# Substitutions at a nanobody interface with glyoxal reductase

## The starting design

The target was glyoxal reductase from Alloscardovia, possibly a single domain of it, and the binder was a nanobody of 112 residues. All structures, and all judgments of whether a change helped or harmed binding, came from computation rather than experiment.

Target sequence: MPKTTPNTTHPHTLLLRNGVRIPALGFGTFQPSASAGEGISDETAEDAVFEALKVGYRLIDTAAFYQTEGAVGRAVRRAQDELGIAREEIFVTSKLWVTDTTYDGALRAYDRSLERSGLDYLDLYLIHNPMHDVFGAWRALTELYTAGRVKSIGVSNFRVLGSRTSLCSARLLRT

Starting nanobody: EVQLVESGGGLVQAGGSLRLSCVASGIDISDDEVAWYRQPPGNERDWVATIYGDRIAYADSVKGRFTVSRDNAKNTLYLQMNSLEPEDTATYYCWDDFYQIWGQGTLVTVSS

Here is the predicted structure of the unmutated complex.
């Protein structure tokens, strides 16, 4: 069974072709079945991510479309300050929205995702829906990756199971 | 077996309205990210609107005129299109992100 204790520097992880390790157990920040039509408040999303980190989750999934990037960044900061979990132990994924799927759009959107989250980098940046100028967006993501501004890049092709335990799968379009 | 089927397209005068439906069968789309796209004649498919839970987003060109909604009991996604313009002429497609499937499309023609 997967180990979630903090007594190792390598929780259960999967090794990507580029040598990056991704945690096998992830927490999604979007709850699509909220029946009341009320969005989850920013504080509630932050608290949910913080509690996920506290109980051993290390992969946190967000996206520009979800509008939870700020909550994720604050929860990561709290986990560092209150739980002693280093930023490098937390794998944060976000996603480029369809309206930004161009070369210039993707460059700007990455900067905006860092600004909203307050993070210095993302561990994985995904094209959310591979529509429009996907090749332009992929060029931009590749440049971010090559410059070391993001640890990994890919294209999203997975169902988010955030309110339950989930295995995030992303198609990584890498060399 | 698993499919999305769009309907409600047709010919409409500029300024008019249409309501499109997308019925899913063989799958439950209630918790999925689902979207409308459109393909104008001779052009590529463009994003129109997305709904995922209570999060809804629209392309700038349709904001204020189009409304996406869904009826989970009927497993159906809707697009209400008001104040139609000739530039809205396109084949409209439904998309489910989880299953990565398209519907067959429904043609909307807006005449001036």
């Amino acid at each position: 069974m997967p180990k979630t204790t903090p007594n190792t520097t390598h929780p259960h992880t999967l090794l990507l072709r580029n040598g990056v390790r991704i945690p096998a157990l992830g927490f999604g920040t979007f709850q699509p079945s909220a029946s009341a039509g009320e969005g989850i408040s920013d504080e509630t999303a932050e608290d949910a991510v913080f509690e996920a980190l506290k109980v051993g989750y290390r992969l946190i999934d967000t996206a520009a479309f979800y509008q939870t990037e700020g909550a994720v960044g604050r929860a990561v900061r709290r986990a560092q300050d209150e739980l002693g979990i280093a930023r490098e132990e937390i794998f944060v994924t976000s996603k480029l929205w369809v309206t930004d799927t161009t070369y210039d759009g993707a460059l700007r959107a990455y900067d905006r995702s860092l600004e909203r989250s307050g993070l210095d980098y993302l561990d994985l940046y995904l094209i959310h829906n591979p529509m429009h100028d996907v090749f332009g967006a992929w060029r931009a993501l590749t440049e971010l990756y090559t410059a070391g501004r993001v640890k990994s890049i890919g294209v999203s092709n997975f169902r988010v199971l955030g309110s339950r335990t989930s295995l995030c799968s992303a198609r990584l379009l890498r060399t | 077996e698993v499919q999305l089927v769009e309907s409600g397209g047709g010919l409409v005068q500029a300024g008019g309205s249409l309501r499109l439906s997308c019925v899913a069968s063989g799958i439950d789309i209630s918790d999925d990210e689902v979207a409308w796209y459109r393909q104008p004649p001779g052009n590529e498919r463009d994003w129109v609107a997305t709904i995922y839970g209570d999060r809804i987003a629209y392309a700038d060109s349709v904001k204020g005129r189009f409304t996406v909604s869904r009826d989970n009991a009927k497993n159906t996604l809707y697009l209400q299109m008001n104040s139609l313009e000739p530039e809205d002429t396109a084949t409209y497609y439904c998309w489910d992100d989880f299953y990565q499937i398209w519907g067959q499309g429904t043609l909307v023609t807006v005449s001036s």

Positions were numbered sequentially along each chain, not by an antibody scheme. The binder's CDR2 covered an aromatic patch on the target: T50, Y52, R55 and A57 all met target F65, and Y52 also reached F30, P32 and Y66. Binder D54 lay along the target's G37 to G39 loop.

Binder E33 in CDR1 hydrogen-bonded to target H128 and N129, and D97 in CDR3 also bonded to N129. Binder W47 rested against target W97, V98 and T99, while binder Y37, W95 and W102 gathered around target M131. Each round was built on the incumbent, the best design up to that point.

## CDR2 and the site around H128

Round 1 combined R to I at position 55 with F to Y at position 98, which likely disfavored complex formation. Binder R55 had touched target F30, F65 and Q67 and hydrogen-bonded to the F65 backbone. Isoleucine kept the aromatic contacts and added Y66, but could not make that bond. Binder Y98 gained a bond to the backbone of target V160, while W95 lost target M131. The losses may have outweighed the gains.

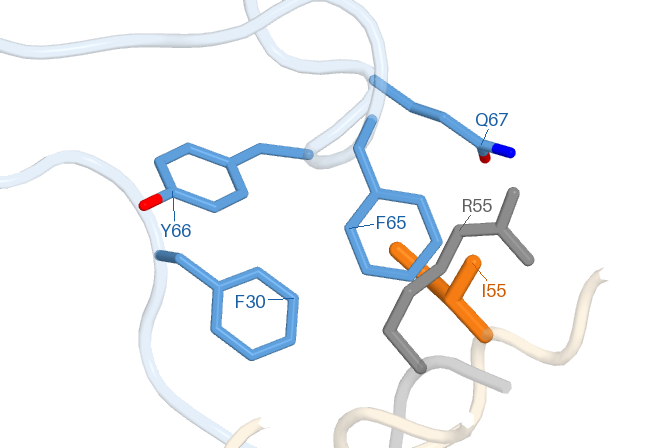
R to I at position 55 near target F30, F65, Y66 and Q67, with the old side chain gray, the new one orange and target residues blue. In every panel, a dashed line is a polar contact in that particular model; the text counts only contacts that most of the models share.

Round 2 introduced D to N at position 31, G to D at position 53 and R to N at position 55. For this binder, the set was predicted to hinder binding severely, and no reliable pose emerged. Binder D31 and G53 had only grazed the region around target P32. Short polar groups at 53 and 55 may have suited the nearby aromatic rings poorly.

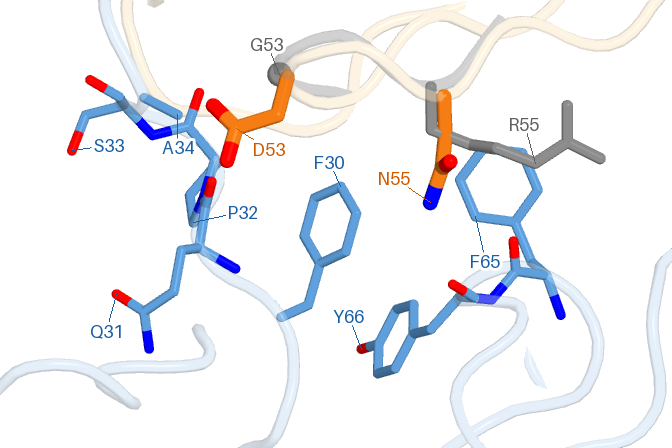
R to N at position 55 and G to D at position 53, laid onto the earlier pose near target F30, P32, F65 and Y66.

Round 3 paired E to T at position 33 with R to W at position 55. Relative to the incumbent, the modelled interaction was far weaker, and the binder could not be placed with confidence. Threonine was probably too short to preserve the bonds from E33 to target H128 and N129, although the bulky tryptophan may also have interfered.

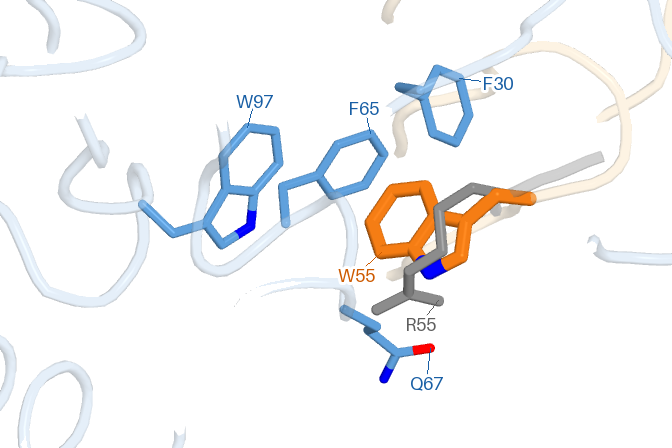
R to W at position 55, laid onto the earlier pose beside target F30, F65, Q67 and W97.

Round 4 applied D to T at position 54, I to T at position 56 and F to D at position 98, with a detrimental predicted effect on binding. Binder D54 had touched target G37 and E38 and bonded to the G39 backbone, whereas threonine met only A36. Position 56 made no lasting contact either way, and binder R55 lost target F30. A new salt bridge from binder D98 to target R164 apparently did not compensate.

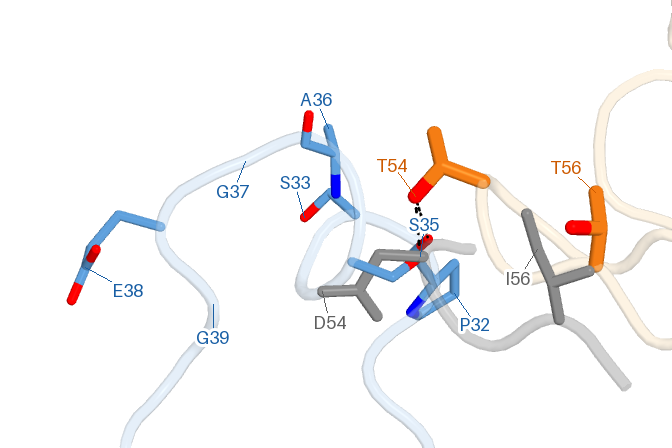
D to T at position 54 and I to T at position 56, with target A36, G37, E38 and G39.

In round 5, E to S at position 33 and A to G at position 57 likely disfavored complex formation strongly, leaving no dependable pose. Serine lacked the reach and charge that glutamate had presented to target H128 and N129, and glycine removed the methyl group that had touched target F65. Either loss could have mattered.

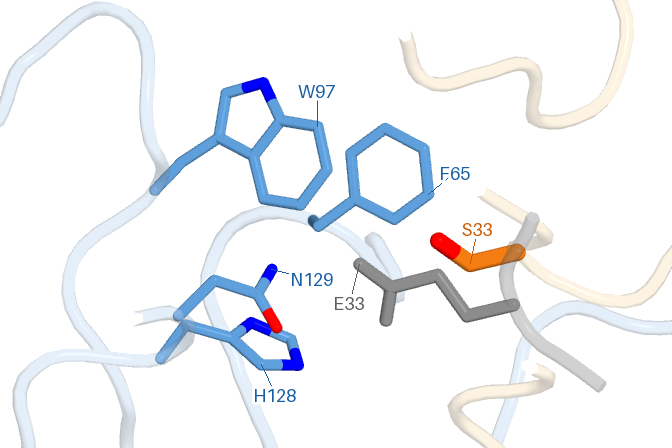
E to S at position 33, with target F65, W97, H128 and N129.

Round 6 combined D to L at position 54 with D to E at position 97. For this binder, the pair was predicted to help binding, and it became the incumbent. Leucine lay against target G39 without the former hydrogen bond. Binder E97 gave up target N129 and formed a backbone-mediated bond with N157. Removing an acid near target E38 may have eased repulsion, but round 4 had also removed it, so the contacts did not fully explain the gain.

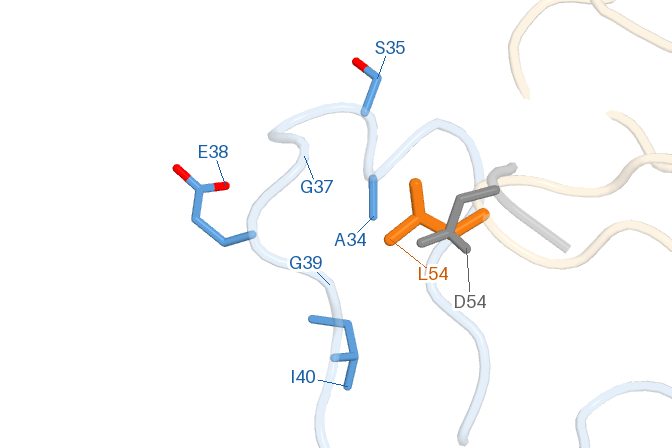
D to L at position 54 beside target G37, E38, G39 and I40.

## The aromatic patch and the edge of CDR3

Round 7 made G to V at position 53 and Q to L at position 100. Relative to the incumbent, the predicted interaction was weaker. Valine pressed against target F30 and P32, which glycine had scarcely reached. Leucine made firmer contact with target N157, and binder F98 gained target R159. The added contacts did not explain the decline, though the CDR2 turn may have needed glycine's flexibility.

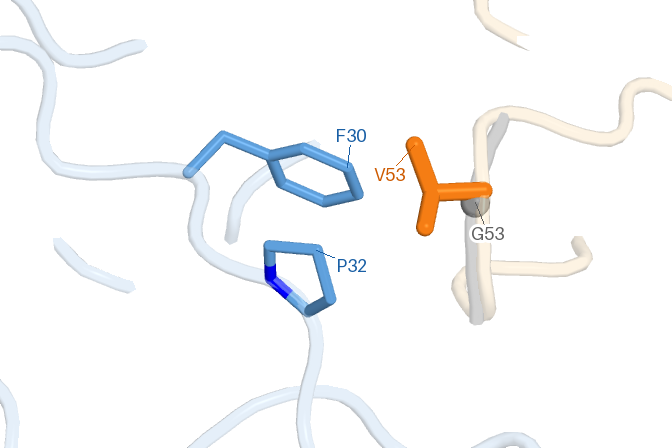
G to V at position 53 near target F30 and P32, with the old binder laid onto the new pose.

Round 8 applied A to L at position 57 and F to M at position 98, a pair predicted to be detrimental to binding. Leucine retained target F65 and added W97, while the backbone-mediated bond at position 98 moved from target N157 to R159. No clear loss accounted for the result, although leucine may have crowded a space that suited alanine.

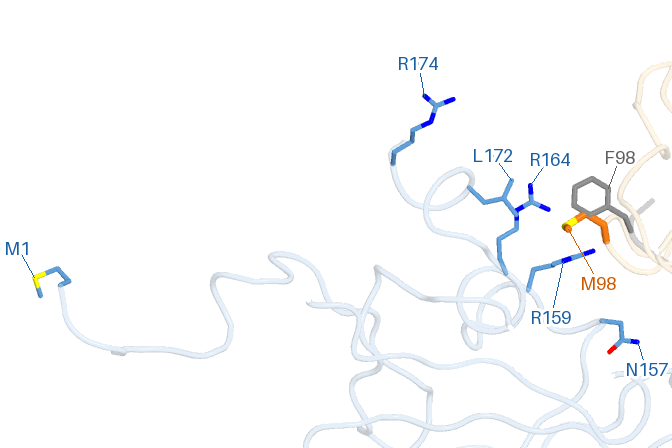
F to M at position 98, with target N157, R159 and R164.

In round 9, S to T at position 30, E to L at position 33 and G to Y at position 53 likely disfavored complex formation by a wide margin. No trustworthy pose was obtained. Binder S30 had made no steady contact, so the other sites were the likelier causes: leucine could not hydrogen-bond to target H128 or N129, and tyrosine put a large ring where there had been no side chain.

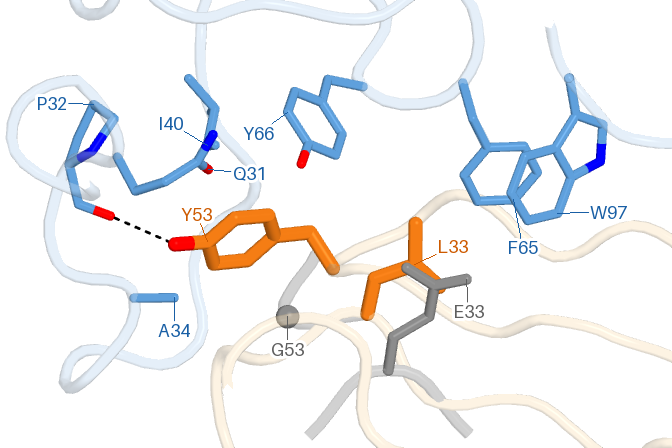
E to L at position 33 and G to Y at position 53, with target P32, F65, Y66 and W97.

Round 10 paired E to Y at position 33 with F to K at position 98. For this binder, the pair was expected to hinder binding greatly, and placement was again uncertain. The carboxylate facing target H128 and N129 was gone, and lysine brought positive charge toward target R159 and R164. Every replacement of E33 had now accompanied loss of the pose, though none had been tested alone.

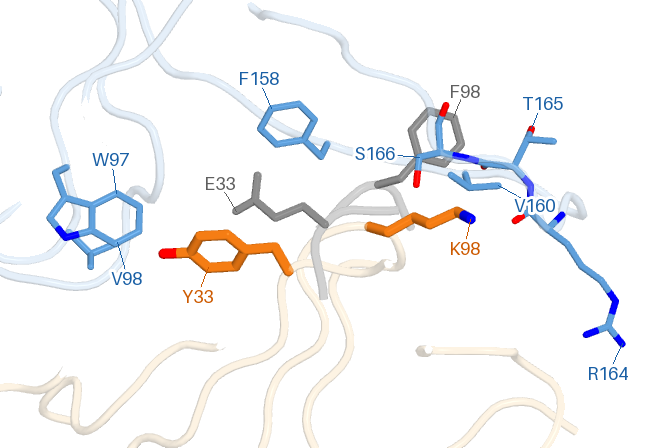
F to K at position 98 and E to Y at position 33, with target W97, F158, V160 and R164.

Round 11 introduced D to T at position 31 and Y to W at position 52. Relative to the incumbent, the computed interaction was much weaker. Threonine lost the contact that binder D31 had made with target P32. Tryptophan met the same target residues as tyrosine, namely F30, P32, F65 and Y66. So small a change in contacts did not explain so large a decline, although the larger ring may have fitted with strain.

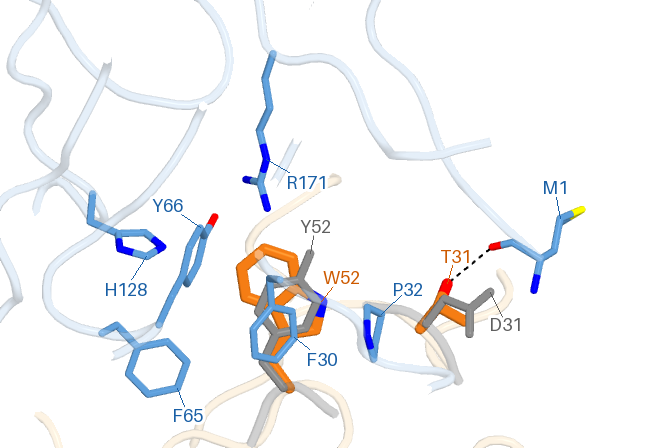
Y to W at position 52 and D to T at position 31, with target F30, P32, F65 and Y66.

Round 12 applied Y to K at position 52 and Q to N at position 100. The pair was predicted to benefit binding and was carried forward. Lysine kept target F30 and F65, presumably through its hydrocarbon stem, but released P32 and Y66. Asparagine lost glutamine's faint contacts with target P130 and N157. Lysine can interact favorably with aromatic faces through its charge, which offered a possible explanation, but neither substitution was isolated.

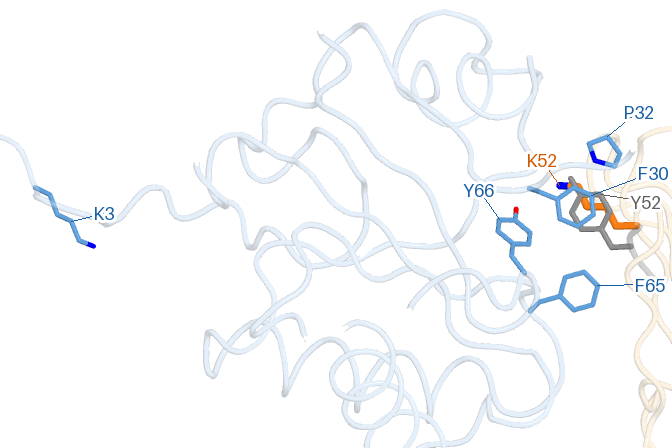
Y to K at position 52, with target F30, P32, F65 and Y66.

In round 13, R to N at position 55 and W to I at position 95 likely disfavored complex formation heavily. Asparagine touched target F65 and Y66 but lost Q67 and the bond to the F65 backbone. Isoleucine lost tryptophan's contacts with target N129 and M131. The pose shifted, bringing binder L54 against target Q31 and S33, which suggested that one or both of the original long side chains had held the orientation.

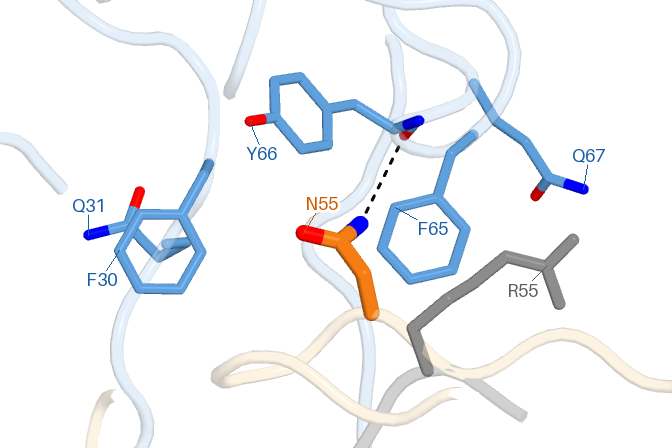
R to N at position 55, with target F30, F65, Y66 and Q67.

## Position 55 and the R159 loop

Round 14 combined L to H at position 54, R to L at position 55 and F to E at position 98. For this binder, the set was predicted to help binding, and it became the incumbent. Histidine met target G39, where leucine had by then been touching A34. Binder L55 traded the arginine's hydrogen bond for nonpolar contact across target F30, F65 and Y66.

Whereas F98 had only brushed target F158 and V160, E98 lay against R159, forming a salt bridge and a bond between the backbones. Binder Y99 also gained target V160 and L161. Charge pairing plausibly secured this loop, but an acid at 98 had not sufficed in round 4, nor had similar aromatic contacts from position 55 in round 1, so the combination may have mattered.

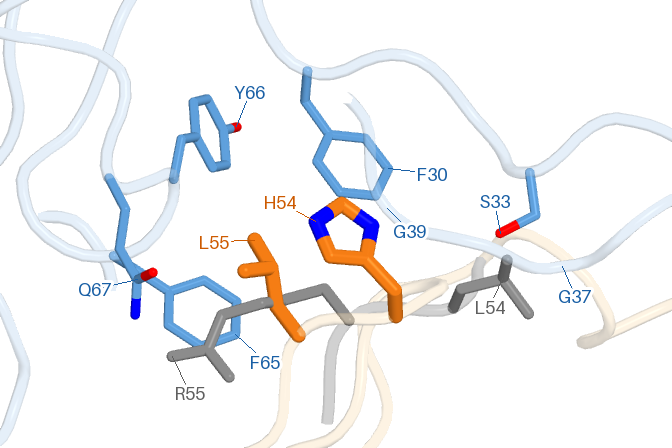
L to H at position 54 and R to L at position 55, with target F30, G39, F65 and Y66.

Round 15 made G to L at position 53, L to E at position 55 and N to A at position 100. Relative to the incumbent, the predicted interaction was far weaker, with no credible pose. Glutamate put an acid where leucine had met target F30, F65 and Y66, probably a poor match. Position 53 again lost its glycine, and alanine shortened a side chain that had come to touch target F158.

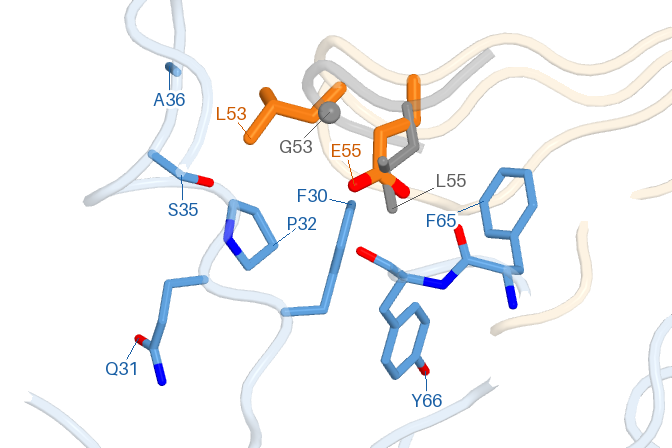
L to E at position 55 and G to L at position 53, with target F30, P32, F65 and Y66.

Round 16 applied L to G at position 55 and Y to V at position 99, which were predicted to be highly detrimental to binding. Glycine lost target F30 and Y66 and hardly reached F65. Valine retained target R159 but lost V160 and L161. Both substitutions stripped nonpolar contact, which probably accounted for the decline.

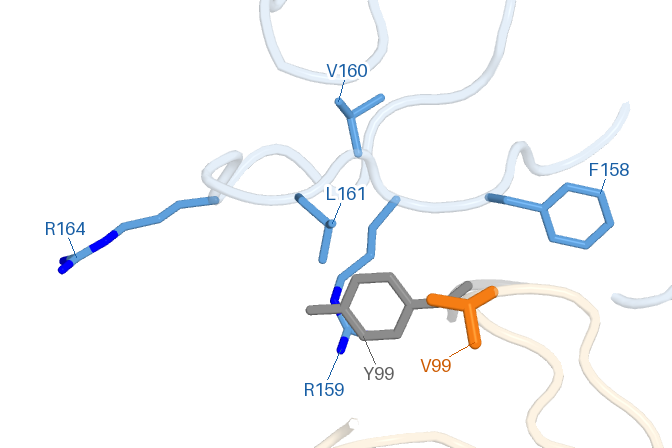
Y to V at position 99, with target R159, V160 and L161.

In round 17, I to D at position 27, L to F at position 55 and N to T at position 100 likely disfavored complex formation. Phenylalanine kept leucine's partners and added target T68, while binder H54 gained target Q31, E38 and I40. However, position 27 lost its faint contact with target L161, and T100 and W95 both lost target F158. Binder E98 lost its backbone bond with target R159, and Y99 lost contact with that residue. Gains at CDR2 thus appeared to be outweighed by a loosened CDR3.

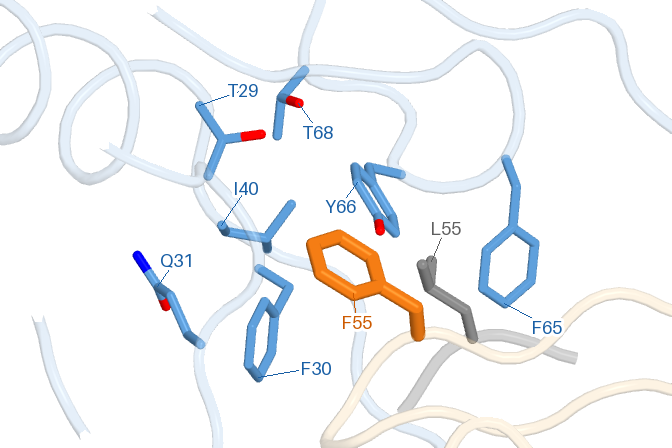
L to F at position 55, with target F30, F65, Y66 and T68.

## The resulting interface

The best design came from round 14 and retained the substitutions of rounds 6 and 12, except that histidine had replaced leucine at position 54. It differed from the start at K52, H54, L55, E97, E98 and N100. Its predicted binding was far better, and its interface was modelled with confidence.

Final nanobody: EVQLVESGGGLVQAGGSLRLSCVASGIDISDDEVAWYRQPPGNERDWVATIKGHLIAYADSVKGRFTVSRDNAKNTLYLQMNSLEPEDTATYYCWDEEYNIWGQGTLVTVSS

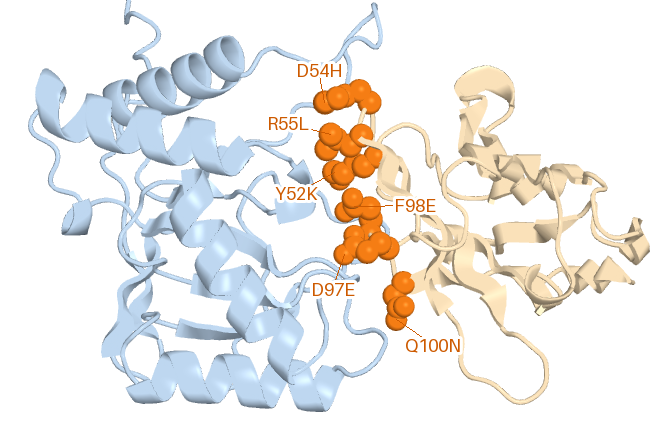
The whole final complex, with the target pale blue, the binder pale orange and side chains that differ from the start as orange spheres.

Against the target's F30, F65 and Y66, the predictions favored lysine at binder position 52 and a medium-sized nonpolar leucine at 55, supported by small residues at 50 and 57. They retained glycine at 53 and accepted histidine at 54. In the middle of the interface, they favored E33 for hydrogen bonds to target H128 and N129, with aromatic W47 against target W97 and Y37, W95 and W102 around target M131. At the target's R159 loop, they favored the acids D32 and E98 for salt bridges to R159, and a large ring at 99 to cover V160 and L161.

Because substitutions always came in groups, the cautions were inferences. The predictions argued against replacing E33, adding a side chain at 53, placing tryptophan at 52, putting glycine, a short polar residue or an acid at 55, shrinking W95 or Y99, and bringing positive charge to 98.